Interviewer: The target is the chloroplast ATP synthase epsilon chain from Streptophyta: MSFQVRIIAPNGIIWDSEAEEIILSTNTGKIGVLTNHTSLLTGLDIGTIRIRALNNQWNTLALMSGFAVIKDNVATIIVSEAENGANIKSEEAQTQLEEAKSYFNTAKGTKNEVEANLAVKRAETRLKASQNL

The starting nanobody, numbered sequentially like the target, is: QVQLVESGGGLVQAGGSLRLSCAASGRTDDIYYMAWFRQAPGKEREFVAAVARGGNTYYADSVKGRFTISRDNAKNTVFLQMNSLKPEDTAVYYCAALRVLNNPRDADYVDYWGQGTQVTVSS

The predicted pose of the binder on its target:
Amino acid sequence: MSFQVRIIAPNGIIWDSEAEEIILSTNTGKIGVLTNHTSLLTGLDIGTIRIRALNNQWNTLALMSGFAVIKDNVATIIVSEAENGANIKSEEAQTQLEEAKSYFNTAKGTKNEVEANLAVKRAETRLKASQNL
Amino acid sequence: QVQLVESGGGLVQAGGSLRLSCAASGRTDDIYYMAWFRQAPGKEREFVAAVARGGNTYYADSVKGRFTISRDNAKNTVFLQMNSLKPEDTAVYYCAALRVLNNPRDADYVDYWGQGTQVTVSS
Repeated sequence: MSFQVRIIAPNGIIWDSEAEEIILSTNTGKIGVLTNHTSLLTGLDIGTIRIRALNNQWNTLALMSGFAVIKDNVATIIVSEAENGANIKSEEAQTQLEEAKSYFNTAKGTKNEVEANLAVKRAETRLKASQNL
Repeated sequence: QVQLVESGGGLVQAGGSLRLSCAASGRTDDIYYMAWFRQAPGKEREFVAAVARGGNTYYADSVKGRFTISRDNAKNTVFLQMNSLKPEDTAVYYCAALRVLNNPRDADYVDYWGQGTQVTVSS
């Protein structure tokens, strides 16, 4: 049993394939979606989406903020940025996480704190996606 | 806003060297990465190199070992030392500036572009 998963960002369609299961990182926690899931609209936090393909293989993408609409066996995911973990160099993602943490340490208590915290969350998510986690 | 001014382009024989520079002015406190991209005729703009405010560097595989990016944070200036130049390096080279939230390899998320400087490598 399968359903269509589409991931859309400003620069185009990042993912468009059938899946048996997805795991979404919502504002209130992770949720699993299987075929024939009831209609749902949910906000997405910065986090991964894990997609189990028809061959039972998992694919992990990094998503920034957005929302998901699940209806009629189609999961439509609309986000400010999406990146397939397979296209992320894990060594660079680790370096970027260290840079973001260093920047955050200097930005705490300043006007830049919110942006710096988002940079850490983004970098953590990209590292996880690159490791298919 | 931020203005980026490139210099140092020109014509050079294969095997030769050039040094590009780019000076940033305006509201430079938002800039975290400075980078170089290039665009050959009929091709999409591609990443060349980037340097973070903290000094970490990033290179396209095609230029690694031949090009060196460096940065003078006090002057908000980035440099690209290009050695062992090949005809395939012929392109317009664009200076780019990005905030910390952006991936410096991705042209779609560049916040500021320079006007570009032509580099031509003859065989």

Designer: All structures and binding effects here are computed predictions, not experimental measurements.

Interviewer: The first round changes the binder's CDR1, tyrosine 32 to asparagine and tyrosine 33 to lysine. What happens?

Designer: The variant is predicted to bind more weakly, so the start remains the reference, the design each round builds on. Lys33 turns a hydrogen bond with target Glu99 into a salt bridge, but Asn32 loses the packing against target Tyr103. Binder Val100 also loses its contacts, which new packing by neighboring Leu101 apparently cannot offset.

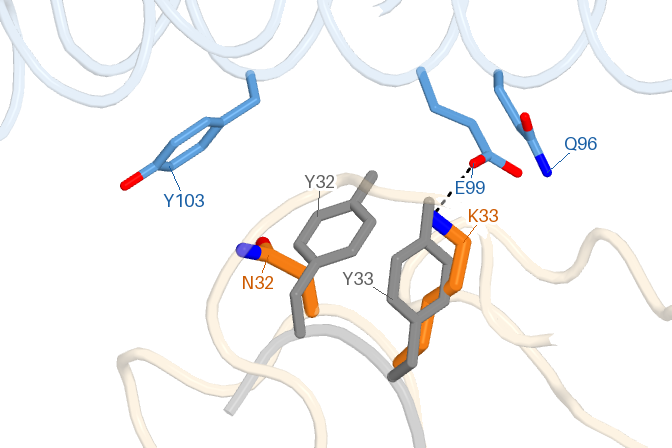
Tyrosine 32 to asparagine and tyrosine 33 to lysine, with old side chains gray, new ones orange, and target Gln96, Glu99 and Tyr103 blue. Throughout, dashed lines are the polar contacts of just the one model drawn; the text goes by what most predictions agree on, which may be fewer bonds.

Interviewer: What about tyrosine 33 to serine, with valine 100 to leucine in CDR3?

Designer: That is expected to hurt badly. Tyr33 hydrogen-bonds to target Glu99, and Val100 rests against target Tyr103, Glu115 and Ala119. Serine may be too short to reach, but the variant has no reliable placement to inspect.

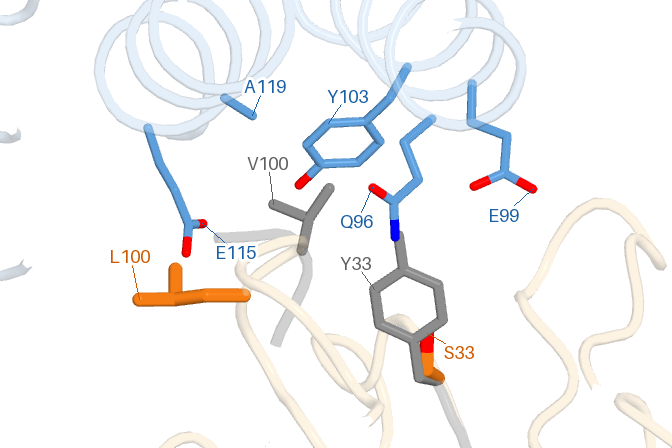
Tyrosine 33 to serine and valine 100 to leucine, overlaid on the reference pose near target Glu99, Tyr103 and Glu115.

Interviewer: And aspartate 106 to asparagine with aspartate 108 to serine, both in CDR3?

Designer: This design is predicted to bind more tightly and becomes the reference. Neither aspartate holds the target firmly, whereas Asn106 hydrogen-bonds to target Glu81. Ser108 makes no lasting contact, and binder Asn102 gains a hydrogen bond to target Arg122. Removing negative charge near an acidic surface plausibly helps, though neither substitution can be credited alone.

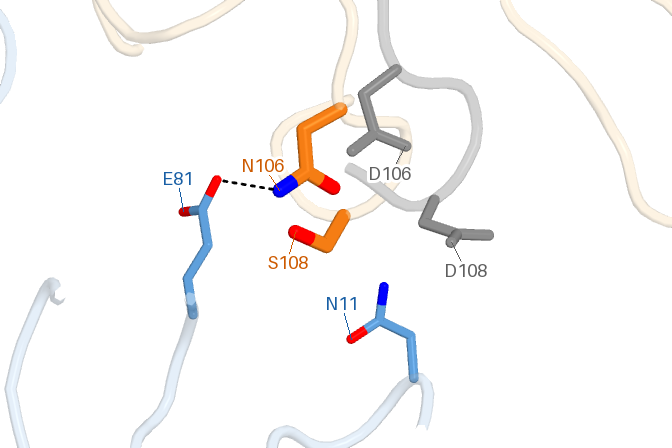
Aspartate 106 to asparagine and aspartate 108 to serine, with target Asn11 and Glu81.

Interviewer: How does tyrosine 33 to lysine fare with asparagine 103 to aspartate in CDR3?

Designer: It is computed to be strongly unfavorable. In the reference, Tyr33 bonds to target Glu99 and Asn103 lies against target Arg126. Both new charges look complementary, yet no dependable complex emerges, so charge matching alone seems insufficient.

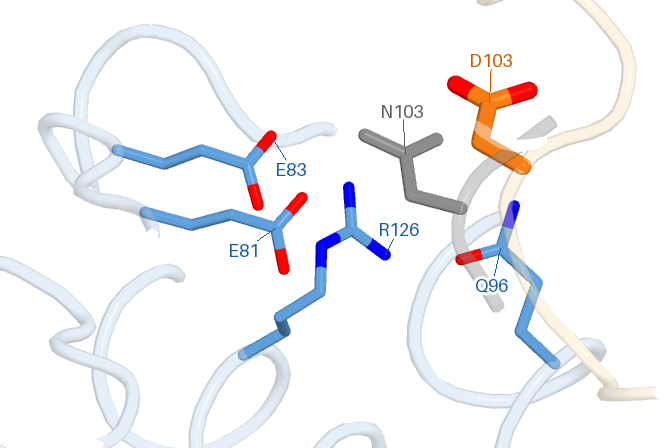
Asparagine 103 to aspartate, with target Glu81, Glu83, Gln96 and Arg126.

Interviewer: Next, tyrosine 33 to arginine and, in CDR3, leucine 101 to tryptophan?

Designer: The pair is predicted to bind far more weakly. Arg33 forms a salt bridge with target Glu99 in place of the hydrogen bond. Leu101 sits against target Glu99, Ala100 and Tyr103; tryptophan loses Tyr103 but adds Ala119 and Gln96, hydrogen-bonding to the latter's backbone. These contacts do not explain so large a setback.

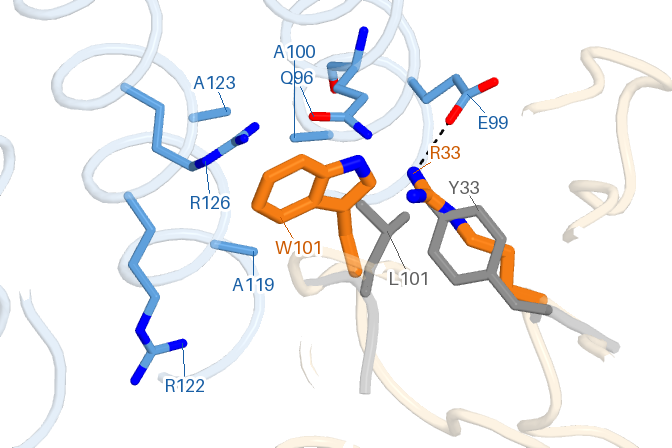
Tyrosine 33 to arginine and leucine 101 to tryptophan, near target Gln96, Glu99, Ala100 and Ala119.

Interviewer: What comes of tyrosine 33 to isoleucine with asparagine 102 to glycine in CDR3?

Designer: Together they are expected to hurt greatly, and the binder's position becomes uncertain. Isoleucine cannot reproduce tyrosine's hydrogen bond to target Glu99. Glycine removes the side chain that meets target Arg122 and may also loosen the loop.

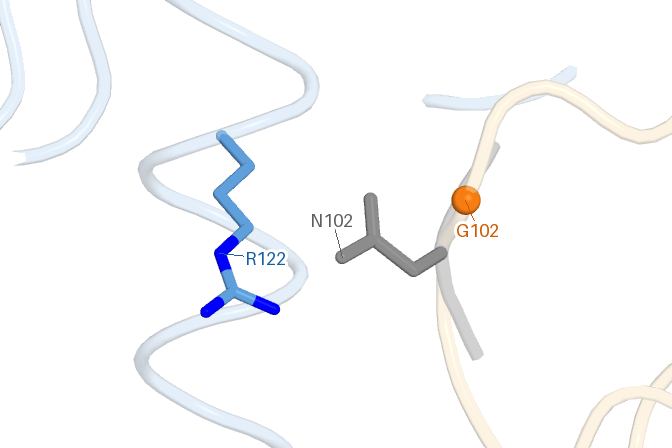
Asparagine 102 to glycine, beside target Arg122.

Interviewer: In CDR2, what about asparagine 56 to isoleucine and tyrosine 58 to histidine?

Designer: This round is computed to be very unfavorable, with no trustworthy arrangement of the chains. Both original residues hydrogen-bond to target Glu99, while Asn56 leans on target Thr95 and Tyr58 covers target Glu92 and Gln96. Isoleucine has no polar group and histidine is shorter than tyrosine, so that network probably suffers.

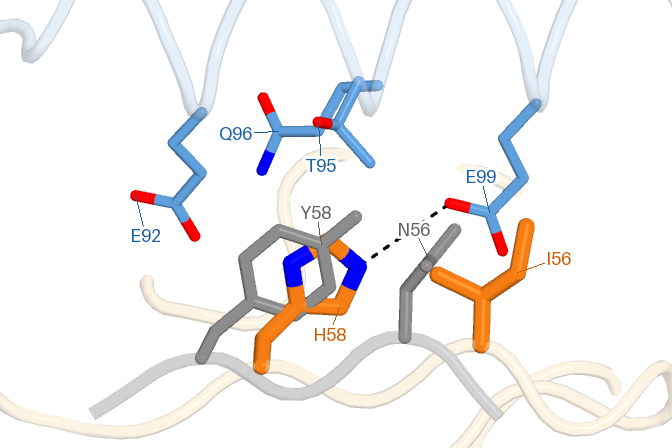
Asparagine 56 to isoleucine and tyrosine 58 to histidine, with target Glu92, Thr95, Gln96 and Glu99.

Interviewer: And tyrosine 32 to arginine with asparagine 102 to tyrosine?

Designer: The variant is predicted to bind much more weakly. Tyr32 rests on target Glu99 in this reference, whereas Arg32 hydrogen-bonds to target Tyr103. Tyr102 still touches target Arg122 but loses the hydrogen bond. Binder Asn106 also loses its bond to target Glu81, and binder Leu101 leaves Glu99. Those losses may outweigh a new bond from binder Asn103 to target Glu83.

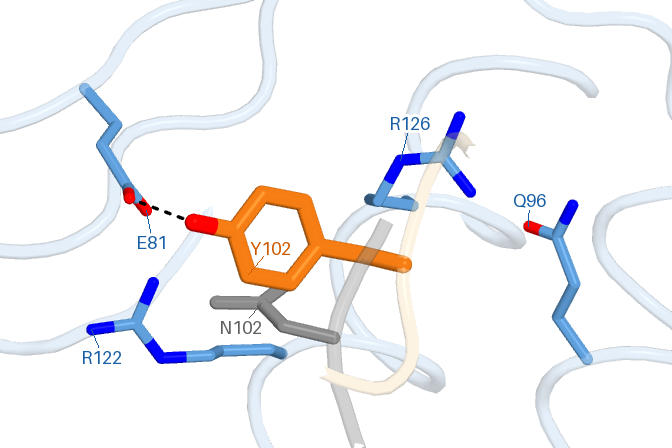
Asparagine 102 to tyrosine, with target Glu81, Gln96, Arg122 and Arg126.

Interviewer: What do tyrosine 58 to arginine and tyrosine 59 to isoleucine do in CDR2?

Designer: They are expected to hurt substantially. Arg58 makes a salt bridge with target Glu99 but gives up the ring's packing on target Glu92 and Gln96. Tyr59 only grazes Glu92, and Ile59 has no stable contact. The lost packing is a likely cost, although position 59 could matter indirectly.

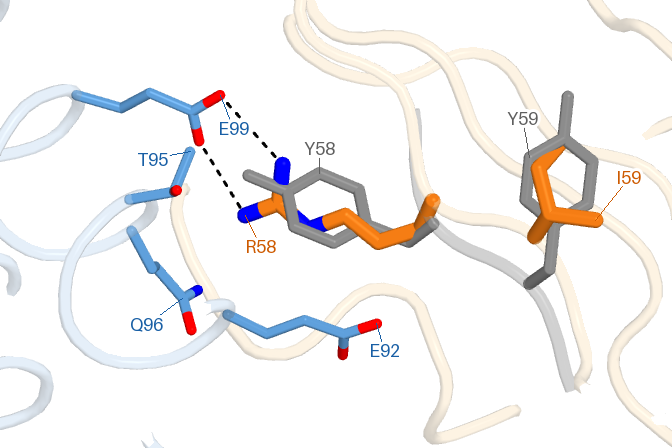
Tyrosine 58 to arginine and tyrosine 59 to isoleucine, with target Glu92, Gln96 and Glu99.

Interviewer: Back in CDR1, how about tyrosine 32 to asparagine and tyrosine 33 to glutamine?

Designer: That is computed to be highly unfavorable, leaving the binding geometry unresolved. Both tyrosines meet target Glu99, Tyr32 by packing and Tyr33 by a hydrogen bond. Amides can also donate hydrogen bonds, but may lack the reach and rigidity of the rings.

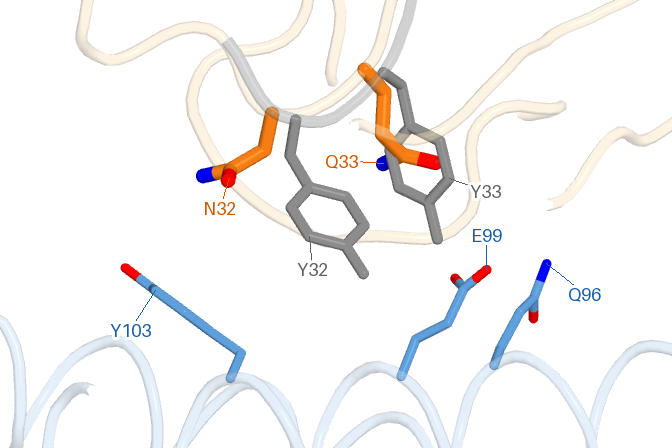
Tyrosine 32 to asparagine and tyrosine 33 to glutamine, with target Gln96, Glu99 and Tyr103.

Interviewer: What follows from alanine 52 to arginine and tyrosine 58 to tryptophan in CDR2?

Designer: The nanobody is predicted to bind far more weakly and cannot be placed reliably. Ala52 just brushes target Glu99, so arginine might crowd the side chains already there. Tryptophan keeps position 58 aromatic but has no hydroxyl to offer that glutamate.

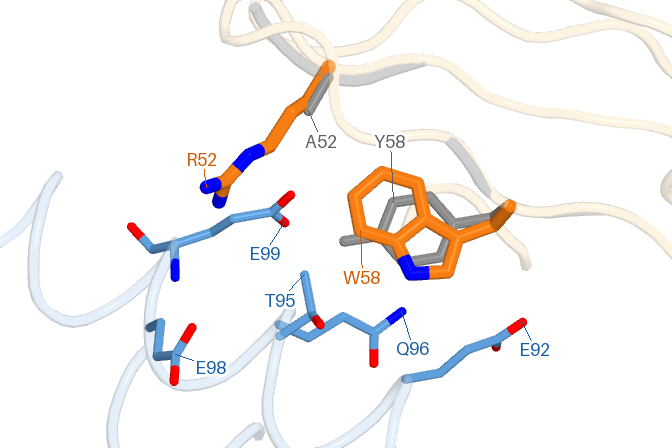
Alanine 52 to arginine and tyrosine 58 to tryptophan, overlaid on the reference pose near target Glu92, Gln96 and Glu99.

Interviewer: And valine 100 to threonine with leucine 101 to valine in CDR3?

Designer: These substitutions are computed to be favorable, and both join the reference. Val100 by now only skims target Arg122, whereas Thr100 settles against target Glu115. The smaller Val101 keeps leucine's contacts with target Glu99, Ala100 and Tyr103. Binder Asn103 gains a hydrogen bond to target Gln96, although Asn102 beside it loses its packing on Arg122. The compact pair may seat the loop better.

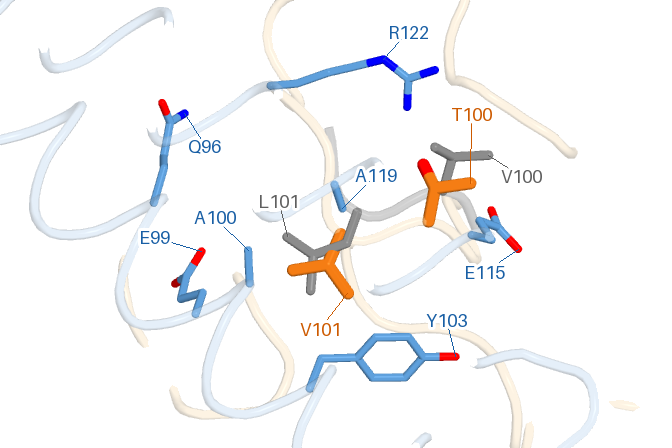
Valine 100 to threonine and leucine 101 to valine, with target Glu99, Ala100, Tyr103 and Glu115.

Interviewer: How do tyrosine 32 to isoleucine and tyrosine 58 to tryptophan compare with that?

Designer: They are expected to hurt severely, and no convincing complex appears. Both replaced rings contact target Glu99, with Tyr58 also lying along target Glu92 and Gln96. Losing the hydroxyl at 58 may again matter, but tryptophan never appears there as a lone substitution.

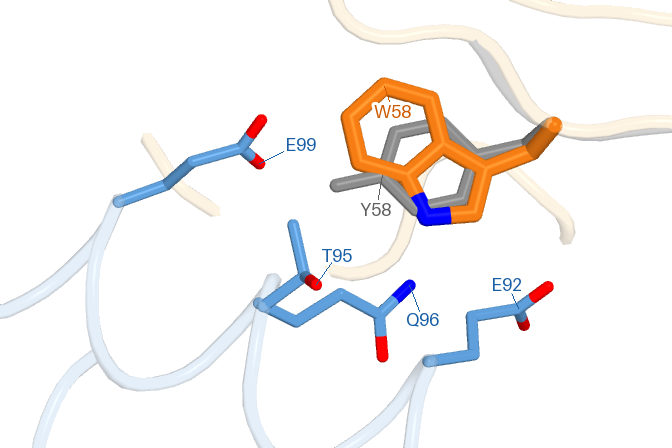
Tyrosine 58 to tryptophan, overlaid on the reference pose near target Glu92, Thr95, Gln96 and Glu99.

Interviewer: What about asparagine 103 to serine and arginine 105 to asparagine in CDR3?

Designer: This version is predicted to bind much more weakly, with no clear docking position. Asn103 hydrogen-bonds to target Gln96 and touches target Arg126, while Arg105 forms a salt bridge with target Glu92. Shorter side chains probably forfeit those contacts, outweighing any relief from removing a positive charge near target Lys89.

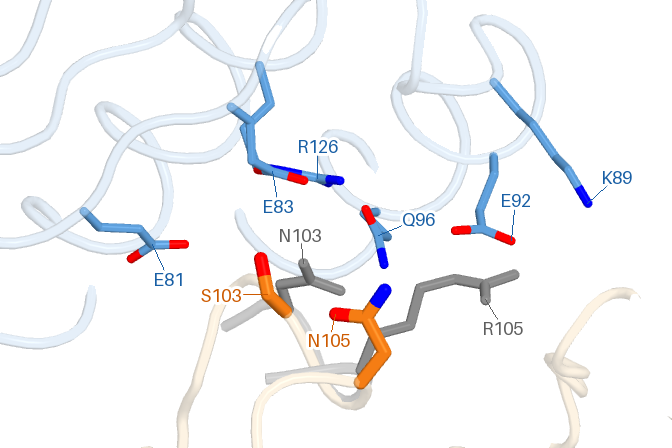
Asparagine 103 to serine and arginine 105 to asparagine, overlaid on the reference pose near target Lys89, Glu92, Gln96 and Arg126.

Interviewer: Then asparagine 56 to aspartate with tyrosine 58 to lysine?

Designer: The combination is computed to be strongly unfavorable, and its geometry is uncertain. Both original residues hydrogen-bond to target Glu99. Aspartate would likely repel that carboxylate, and lysine offers no flat ring to lay along the target helix.

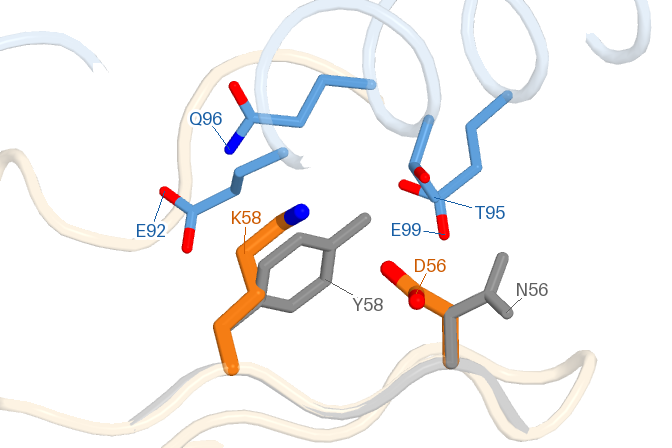
Asparagine 56 to aspartate and tyrosine 58 to lysine, overlaid on the reference pose near target Glu92, Thr95 and Glu99.

Interviewer: In CDR3, what happens with arginine 99 to leucine and valine 101 to leucine?

Designer: That is expected to hurt considerably. Neither residue at binder position 99 steadily touches the target. Leu101 keeps valine's contacts, adding target Ala119 and a backbone hydrogen bond to target Arg122. However, binder Tyr33 loses packing on target Glu99, and binder Asn103 loses its bond to target Gln96. Since earlier references carry Leu101, binder Arg99 may support the loop in a way these contacts do not show.

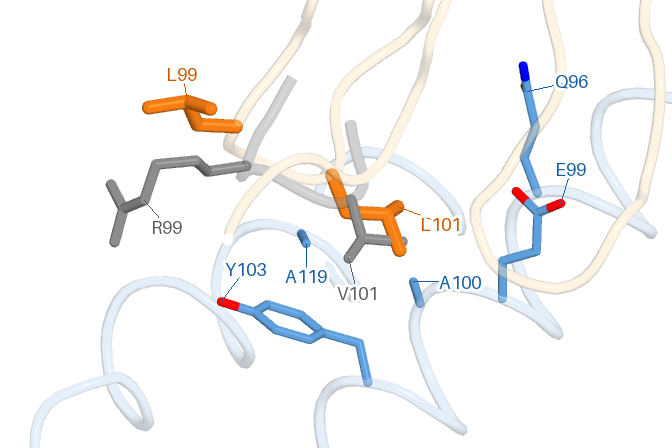
Arginine 99 to leucine and valine 101 to leucine, with target Gln96, Glu99, Tyr103 and Ala119.

Interviewer: And tyrosine 32 to aspartate with tyrosine 33 to aspartate?

Designer: The result is predicted to bind far more weakly, without a credible fit on the target. The rings that rest on target Glu99, and Tyr33's hydrogen bond to it, give way to short acids that probably repel it.

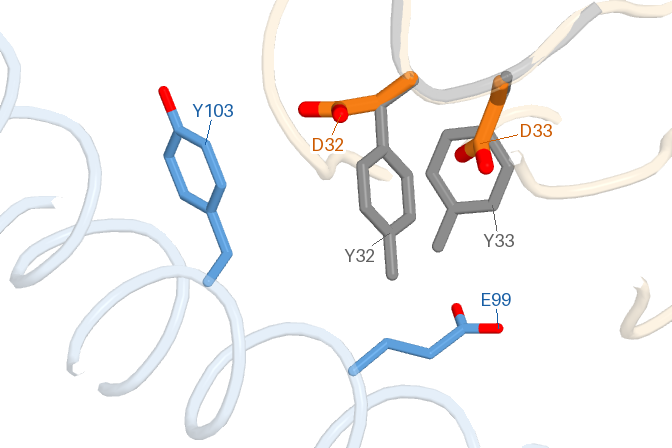
Tyrosine 32 to aspartate and tyrosine 33 to aspartate, overlaid on the reference pose near target Glu99 and Tyr103.

Interviewer: Which design comes out best overall?

Designer: The one combining valine 100 to threonine, leucine 101 to valine, aspartate 106 to asparagine and aspartate 108 to serine. It is predicted to bind far more tightly than the start, with a confidently modelled interface.

Its sequence is: QVQLVESGGGLVQAGGSLRLSCAASGRTDDIYYMAWFRQAPGKEREFVAAVARGGNTYYADSVKGRFTISRDNAKNTVFLQMNSLKPEDTAVYYCAALRTVNNPRNASYVDYWGQGTQVTVSS

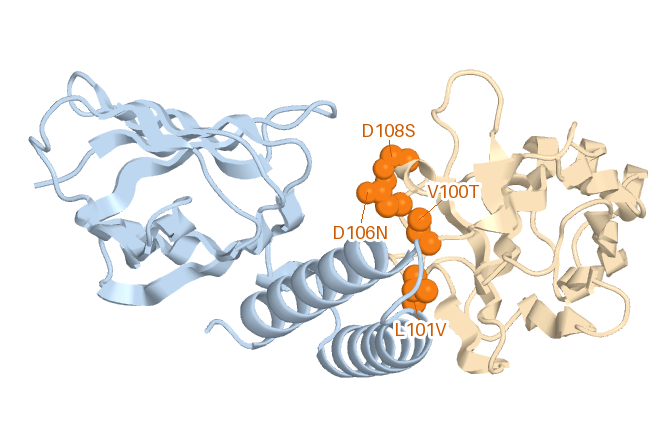
The whole final complex, with the target pale blue, the binder pale orange and the side chains that differ from the start as orange spheres.

Interviewer: So what does this target want from a binder?

Designer: The predictions favor surrounding target Glu99, on a helix, with neutral hydrogen-bond donors and aromatic packing. Binder Tyr33, Asn56 and Tyr58 supply the bonds, and Tyr32 packs alongside.

In CDR3 they favor compact side chains, with Thr100 against target Glu115 and hydrophobic Val101 against target Ala100 and Tyr103. Amides suit the positions beyond, where binder Asn102, Asn103 and Asn106 bond to target Arg122, Gln96 and Glu81, respectively. Binder Tyr109 also bonds to Glu81, while binder Arg105 and framework Asp61 form salt bridges with target Glu92 and Lys89.

They argue against placing acids near the target's glutamates, trading interface tyrosines for salt bridges, and adding bulk at binder positions 100 to 102. Because every substitution comes paired with another, each single-position preference remains an inference.